# Side-chain requirements of a minibinder against a Proteus outer membrane beta-barrel protein

The target, an outer membrane beta-barrel protein from Proteus, had the sequence: MLFTLLFTSFTYAKSDRPLYSIGYAYIKVKDLPTANGINMRIQALPAANKKISIQLAGTLSNQSLSDNGRLRYVSIALGPAYALTSFIDLYATIGASGISYQTKENINKDNSSKSVSWGTGITFTSPQNITLTLGYEGSYFKMAGKSYPSYALISNIGYRF

The starting design, a 63-residue minibinder, was: DEEEIMRLMMQMIQTFFRIFSKVMKLVNGDLDDEEAKKIIKEIGELVKKLPNLADQLFDAMDN

The predicted pose of the binder on its target:
Amino acid sequence: MLFTLLFTSFTYAKSDRPLYSIGYAYIKVKDLPTANGINMRIQALPAANKKISIQLAGTLSNQSLSDNGRLRYVSIALGPAYALTSFIDLYATIGASGISYQTKENINKDNSSKSVSWGTGITFTSPQNITLTLGYEGSYFKMAGKSYPSYALISNIGYRF
Amino acid sequence: DEEEIMRLMMQMIQTFFRIFSKVMKLVNGDLDDEEAKKIIKEIGELVKKLPNLADQLFDAMDN
């Protein structure tokens, strides 16, 4: 049932050359510990023979810290991808991100923030339609009047149908 | 519990795919104004589900 629903949801949209990728996000927020996460991307042309695709990306991290603390990060972003060549796409996205930072001593404090998120990167497609995406995702969080700029480095492997 | 984590992960993935499917439907341009407004509203409702699912998933992973 669930797999059927996933396939059905995907096949309802008229699209060409859909690309699915999943991979690793290295997340660094200023003055906070690093976090490891997962990135997922979907991309497709809205009509055949166009060079501009639409891409949706999501990032998740739930990182345990050494002092029983926890750092959580989530993002979603949407934007165009341009086919520079038959094997290279460039993309730019905009969206929203959220962060939550908790320590044992601050478990009841609201140490969270939301930000506009932006991203950019490059997707390489092999002759076998295997893809590699290397990218960047940025945010600018504010908590308690202090700025916490952040970035995520994205490494995804995927497939272009 | 592992079953709960898997269920929540599948729900998040399903929601992510549904958002993309509706965005592509909107971008393909075969909709009149009323249909487009309906799809935009549905996308907004789906996007609103993601923070709640993420909170549930993270809580399940921490227990």

Binder helix 1 lay across a largely hydrophobic strand surface, including target I42, I54 and L56, and reached the target's N-terminal helix. The end of helix 2 met a polar patch formed by target N62, R70 and R72. All structures and binding outcomes here were computed, and none was measured.

## Helix 2 and the barrel strands

The first round changed binder F to H at position 58, where phenylalanine rested against target S61, N62 and R72, its backbone hydrogen-bonded to R72. Predicted binding went down sharply. No reliable pose emerged, suggesting that the smaller, more polar ring could not supply the same packing.

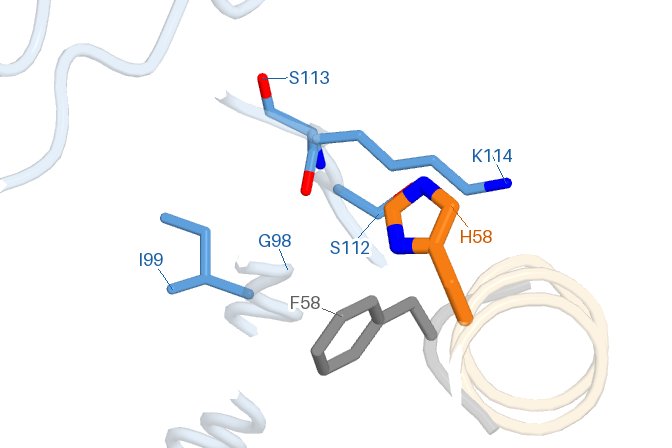
F to H at position 58 (old side chain gray, new orange), with the old binder laid onto the new pose near target G98, I99 and K114 (blue). In every panel, a dashed line is a polar contact in that particular model; the text follows the consensus of the predictions, so the two can differ.

Next came M to Q at position 61, where methionine only grazed target N62. The variant was predicted to bind more tightly and became the parent sequence, the basis for further substitutions. Q61 hydrogen-bonded to target N62, and pairing two amides probably suited this polar patch.

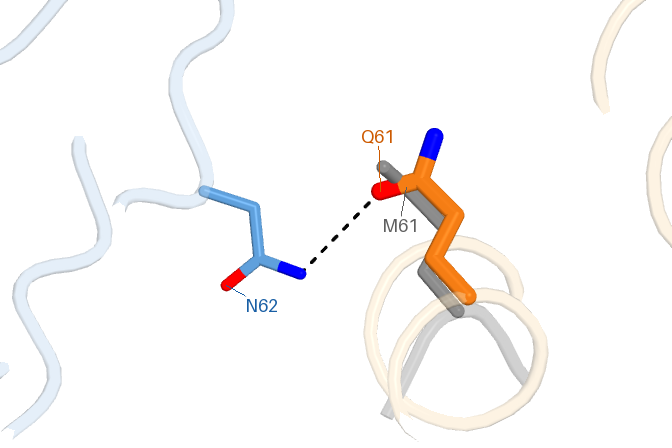
M to Q at position 61, with target N62.

P to F at position 51 replaced a proline with no lasting target contact. With it in place, modelled binding fell steeply. The binder could not be placed with confidence, and the contacts did not explain why.

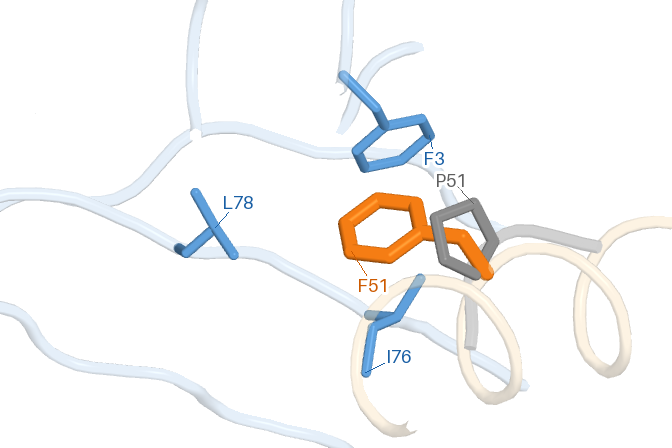
P to F at position 51, with the old binder overlaid on the new pose near target F3, I76 and L78.

## The middle of helix 1

F to H at position 20 altered a ring seated among target F10, I42 to A44 and I54 to L56. The complex was predicted to be much less stable. It had no dependable pose, plausibly because burying histidine's polar nitrogens among hydrophobic side chains is costly.

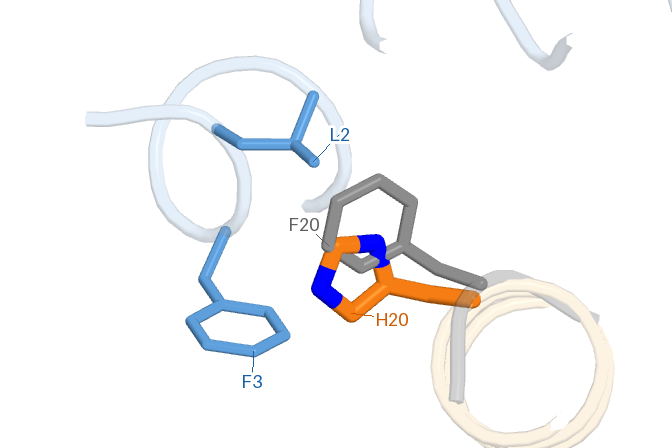
F to H at position 20, with the old binder overlaid on the new pose near target L2 and F3.

Q to I at position 14 removed a glutamine lying against target L6. Predicted binding got much worse. Isoleucine touched target L5 instead, while binder F58 lost target V74 and binder D62 stopped packing against target R70. These distant losses suggested a shifted binder, although the cause was unclear.

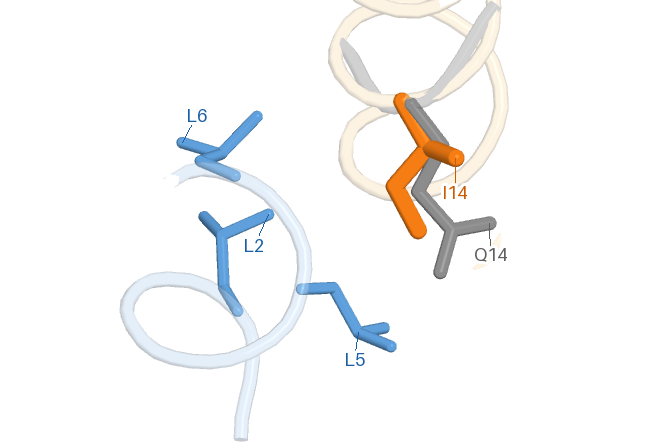
Q to I at position 14, with target L2, L5 and L6.

S to P at position 21 replaced a serine that brushed target S9 and A13. Computed recognition was far poorer than in the parent sequence. Proline contacted target S9, and binder F58 lost target V74. Lacking a backbone amide hydrogen, proline probably distorted helix 1.

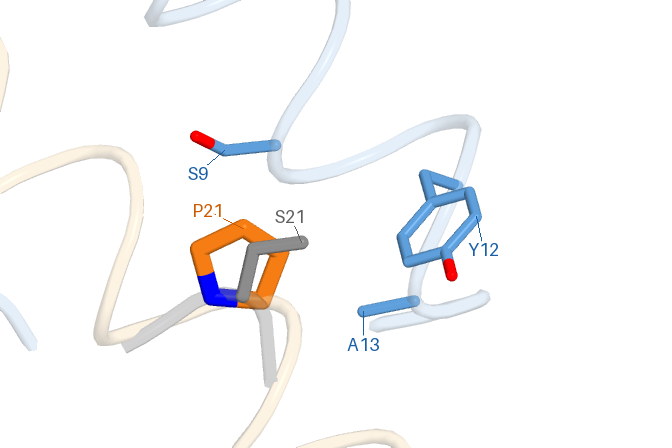
S to P at position 21, with target S9, Y12 and A13.

M to V at position 24 shortened a side chain that reached target A44 and I54. Predicted binding went down markedly, so the parent sequence still carried only Q61 as a change. No convincing pose was found; beta-branched valine may have lacked the reach, and it also favors helices less.

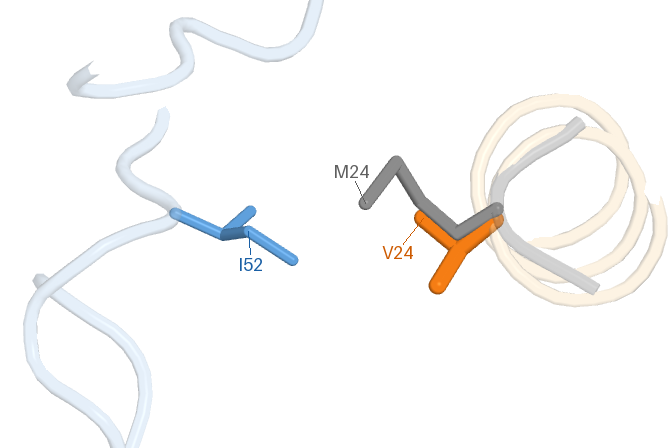
M to V at position 24, with the old binder overlaid on the new pose near target I52.

## The body of helix 2 and the end of helix 1

The next round introduced L to W at position 50, where leucine scarcely met target I76. Binding was predicted to be tighter, and the substitution was kept. Tryptophan covered target M40, V74 and I76 and hydrogen-bonded to the S75 backbone, so both its broad ring and its NH probably helped. Binder F16 gained target R41 and binder A54 gained target V74, although binder Q14 and F17 lost target L6, and F17 also lost target M40.

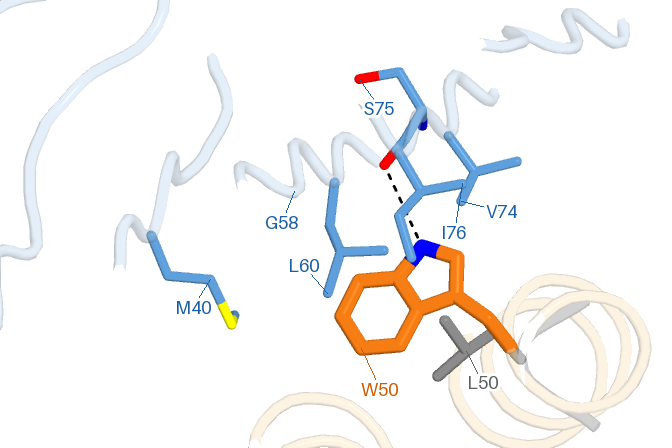
L to W at position 50, with target M40, V74, S75 and I76.

M to E at position 24 put a charge where methionine touched target A44, P46 and I54. Modelled binding fell sharply. Glutamate instead hydrogen-bonded to the side chain and backbone of target S15, apparently a poor exchange for hydrophobic packing. Together with valine, this suggested that the position needed both length and nonpolar character.

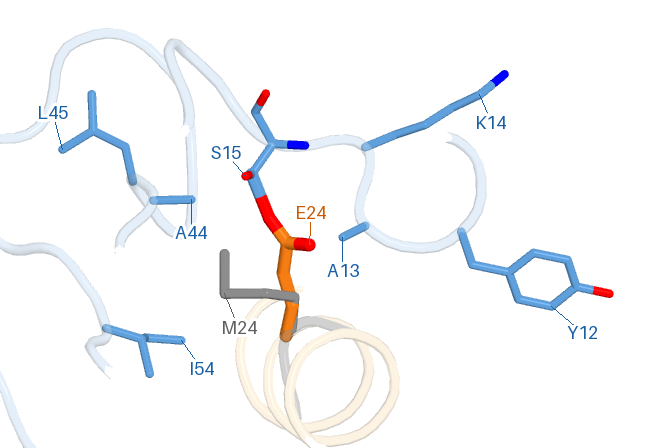
M to E at position 24, with target S15, A44 and I54.

N to D at position 28 altered an asparagine that lay against target P46 and hydrogen-bonded to the A47 backbone. The predicted complex was about equally stable, and the parent sequence was retained. Aspartate kept that bond, which may explain the tolerance, though binder W50 lost target V74.

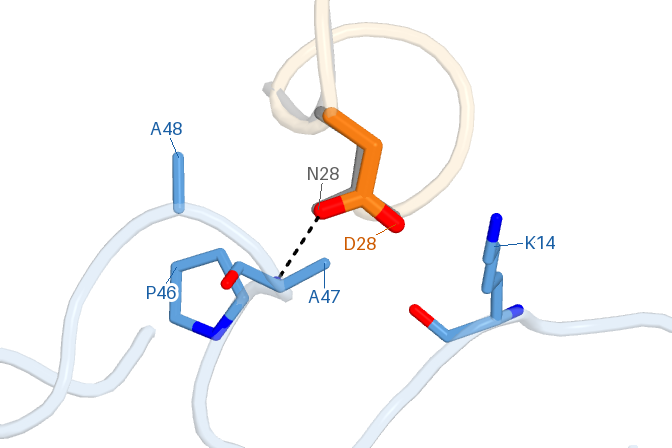
N to D at position 28, with target K14, P46 and A47.

V to I at position 23 enlarged a side chain touching target L78. Predicted binding stayed roughly where it was, and valine remained. Isoleucine met the same leucine, so its extra carbon seemed to add little.

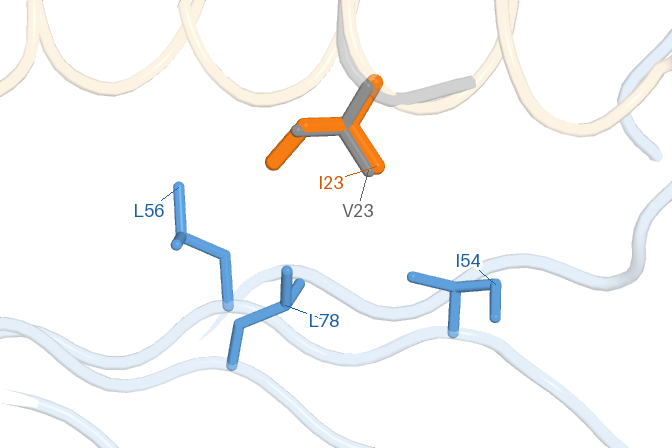
V to I at position 23, with target I54, L56 and L78.

W to S at position 50 removed the ring spanning target M40 and V74 to I76. Computed recognition was far poorer than in the parent sequence. The pose became uncertain, consistent with a need for hydrophobic bulk that leucine had partly met and serine could not.

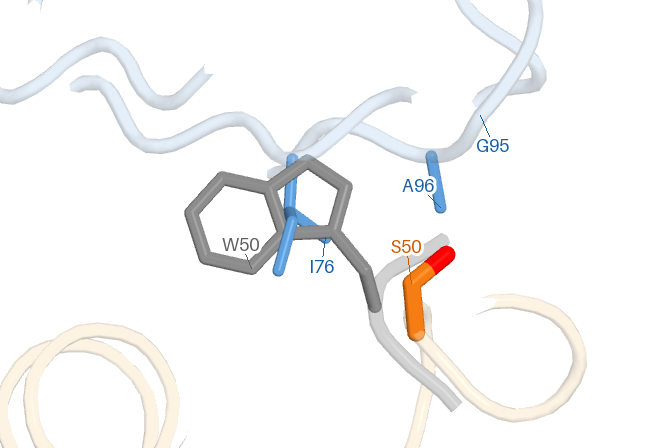
W to S at position 50, with the old binder overlaid on the new pose near target I76, G95 and A96.

N to L at position 28 replaced the amide beside target P46 and A47. Predicted binding went down steeply. Leucine rested on target K14 and P46 but could not bond to the loop backbone. Binder W50 lost target V74, as it had with the tolerated aspartate, making the missing hydrogen bond the likelier cause.

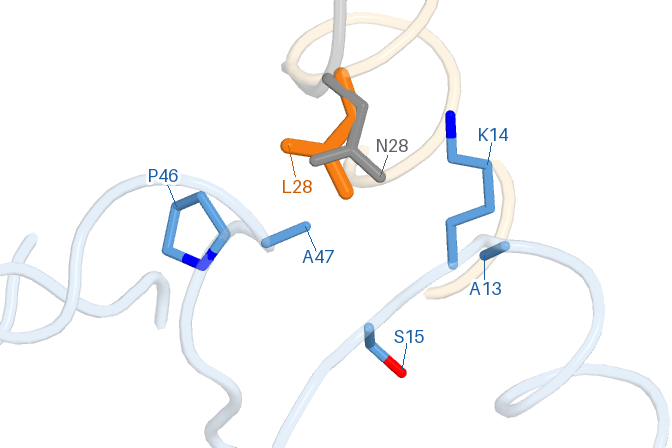
N to L at position 28, with target K14, P46 and A47.

P to F at position 51 was then made in the parent sequence carrying W50, where proline lightly touched target V74. The variant was predicted to bind more tightly and was carried forward. Phenylalanine packed against target V74, I76, A96 and S97. Binder W50 gained target G58 and binder N28 bonded to the target K14 backbone, while binder F58 lost target L60. The same substitution had been strongly unfavorable in a sequence differing only at position 50, so tryptophan may have seated the helix where the neighboring ring could fit.

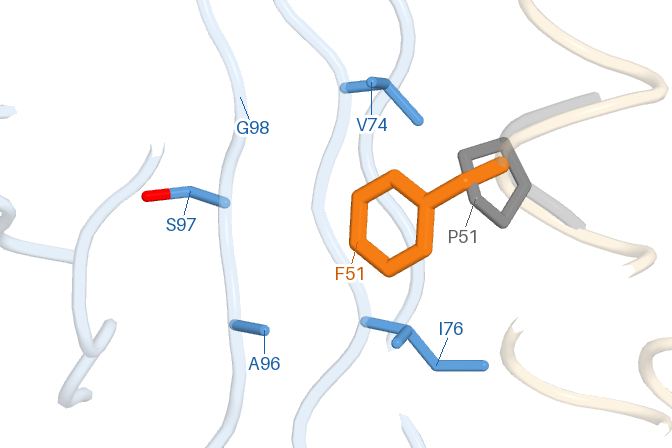
P to F at position 51, with target V74, I76, A96 and S97.

## Helix 1 near the target's N-terminal helix

M to F at position 10 replaced a methionine touching target L2. Modelled binding stayed about level, and the substitution was not kept. Phenylalanine found no steady partner, suggesting that the original contact mattered little.

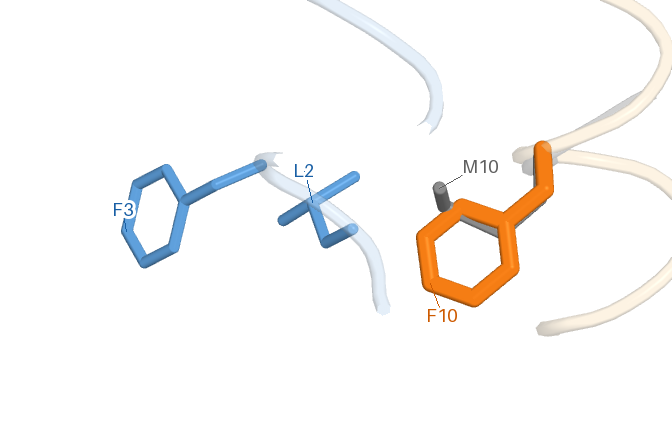
M to F at position 10, with target L2 and F3.

Q to M at position 14 changed a glutamine that now only skimmed target L2. The predicted complex was about as stable, and glutamine stayed. Methionine merely grazed target L2 and L6. An unbranched side chain may have fitted the helix better than isoleucine, although the two were tested in different parent sequences.

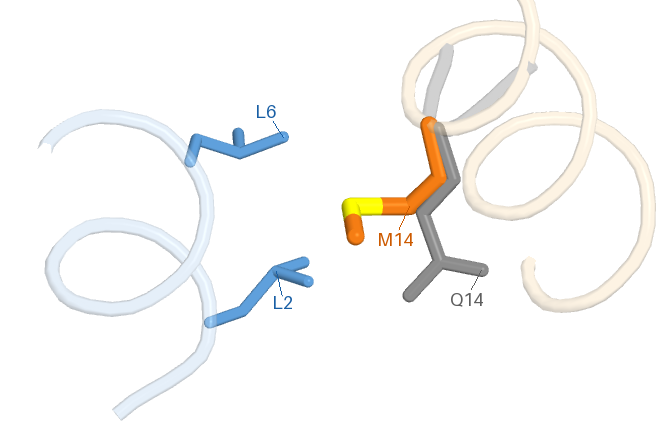
Q to M at position 14, with target L2 and L6.

F to Y at position 17 added a hydroxyl to a ring contacting target L6, Y20 and I42. Predicted binding stayed about where it was, so phenylalanine was retained. Tyrosine hydrogen-bonded to the backbone of target L6 and F10 but left target Y20. The new bonds perhaps only repaid the cost of burying the hydroxyl.

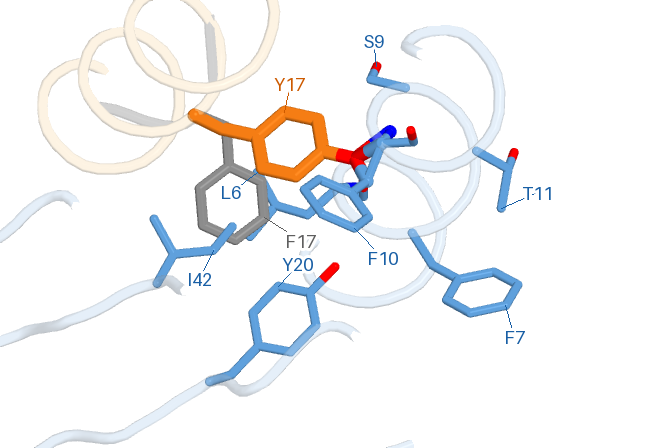
F to Y at position 17, with target L6, F10, Y20 and I42.

I to V at position 19 trimmed a side chain resting on target L56. Computed recognition was about equal to that of the parent sequence, which was kept. Valine still reached target L56, apparently preserving the useful packing.

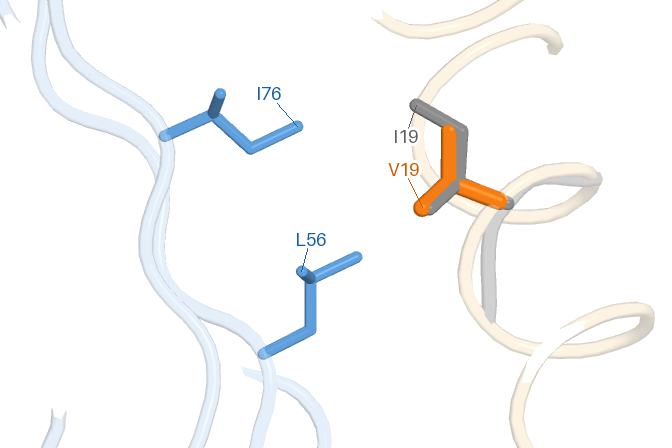
I to V at position 19, with target L56 and I76.

## The interface as a whole

The best design combined M to Q at position 61, L to W at position 50 and P to F at position 51, and was predicted to bind far better than the starting design. Its sequence was: DEEEIMRLMMQMIQTFFRIFSKVMKLVNGDLDDEEAKKIIKEIGELVKKWFNLADQLFDAQDN

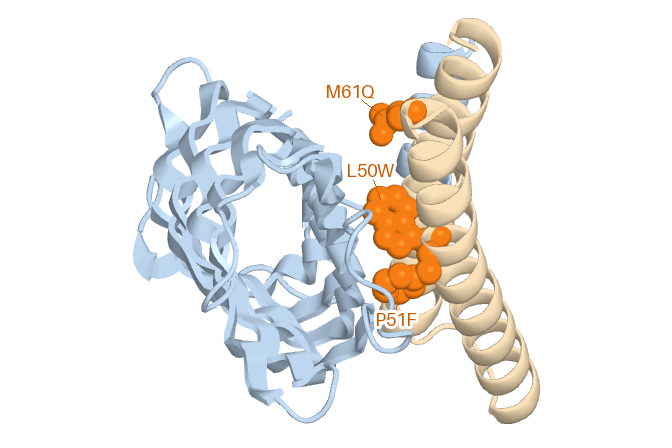
The final complex, with the target pale blue, the binder pale orange and side chains that differ from the start as orange spheres.

The predictions favored a broad hydrophobic face with polar ends. On binder helix 1, this meant nonpolar rings at F20 and the untested F16 over target I42 and L56, a long nonpolar side chain at position 24, and a backbone hydrogen-bonding partner at 28. On helix 2, they favored W50 over target V74 and I76, F51 only alongside W50, phenylalanine at 58, and an amide at 61 facing target N62. Binder D59 and D62 formed salt bridges with the target's arginine patch but were never varied.

Binder positions 10, 17, 19 and 23 tolerated the substitutions tried without predicted gain. The predictions disfavored histidine at 20 or 58, serine at 50, valine or glutamate at 24, leucine at 28, isoleucine at 14 and proline at 21. New hydrogen bonds did not appear to compensate for losing central hydrophobic packing.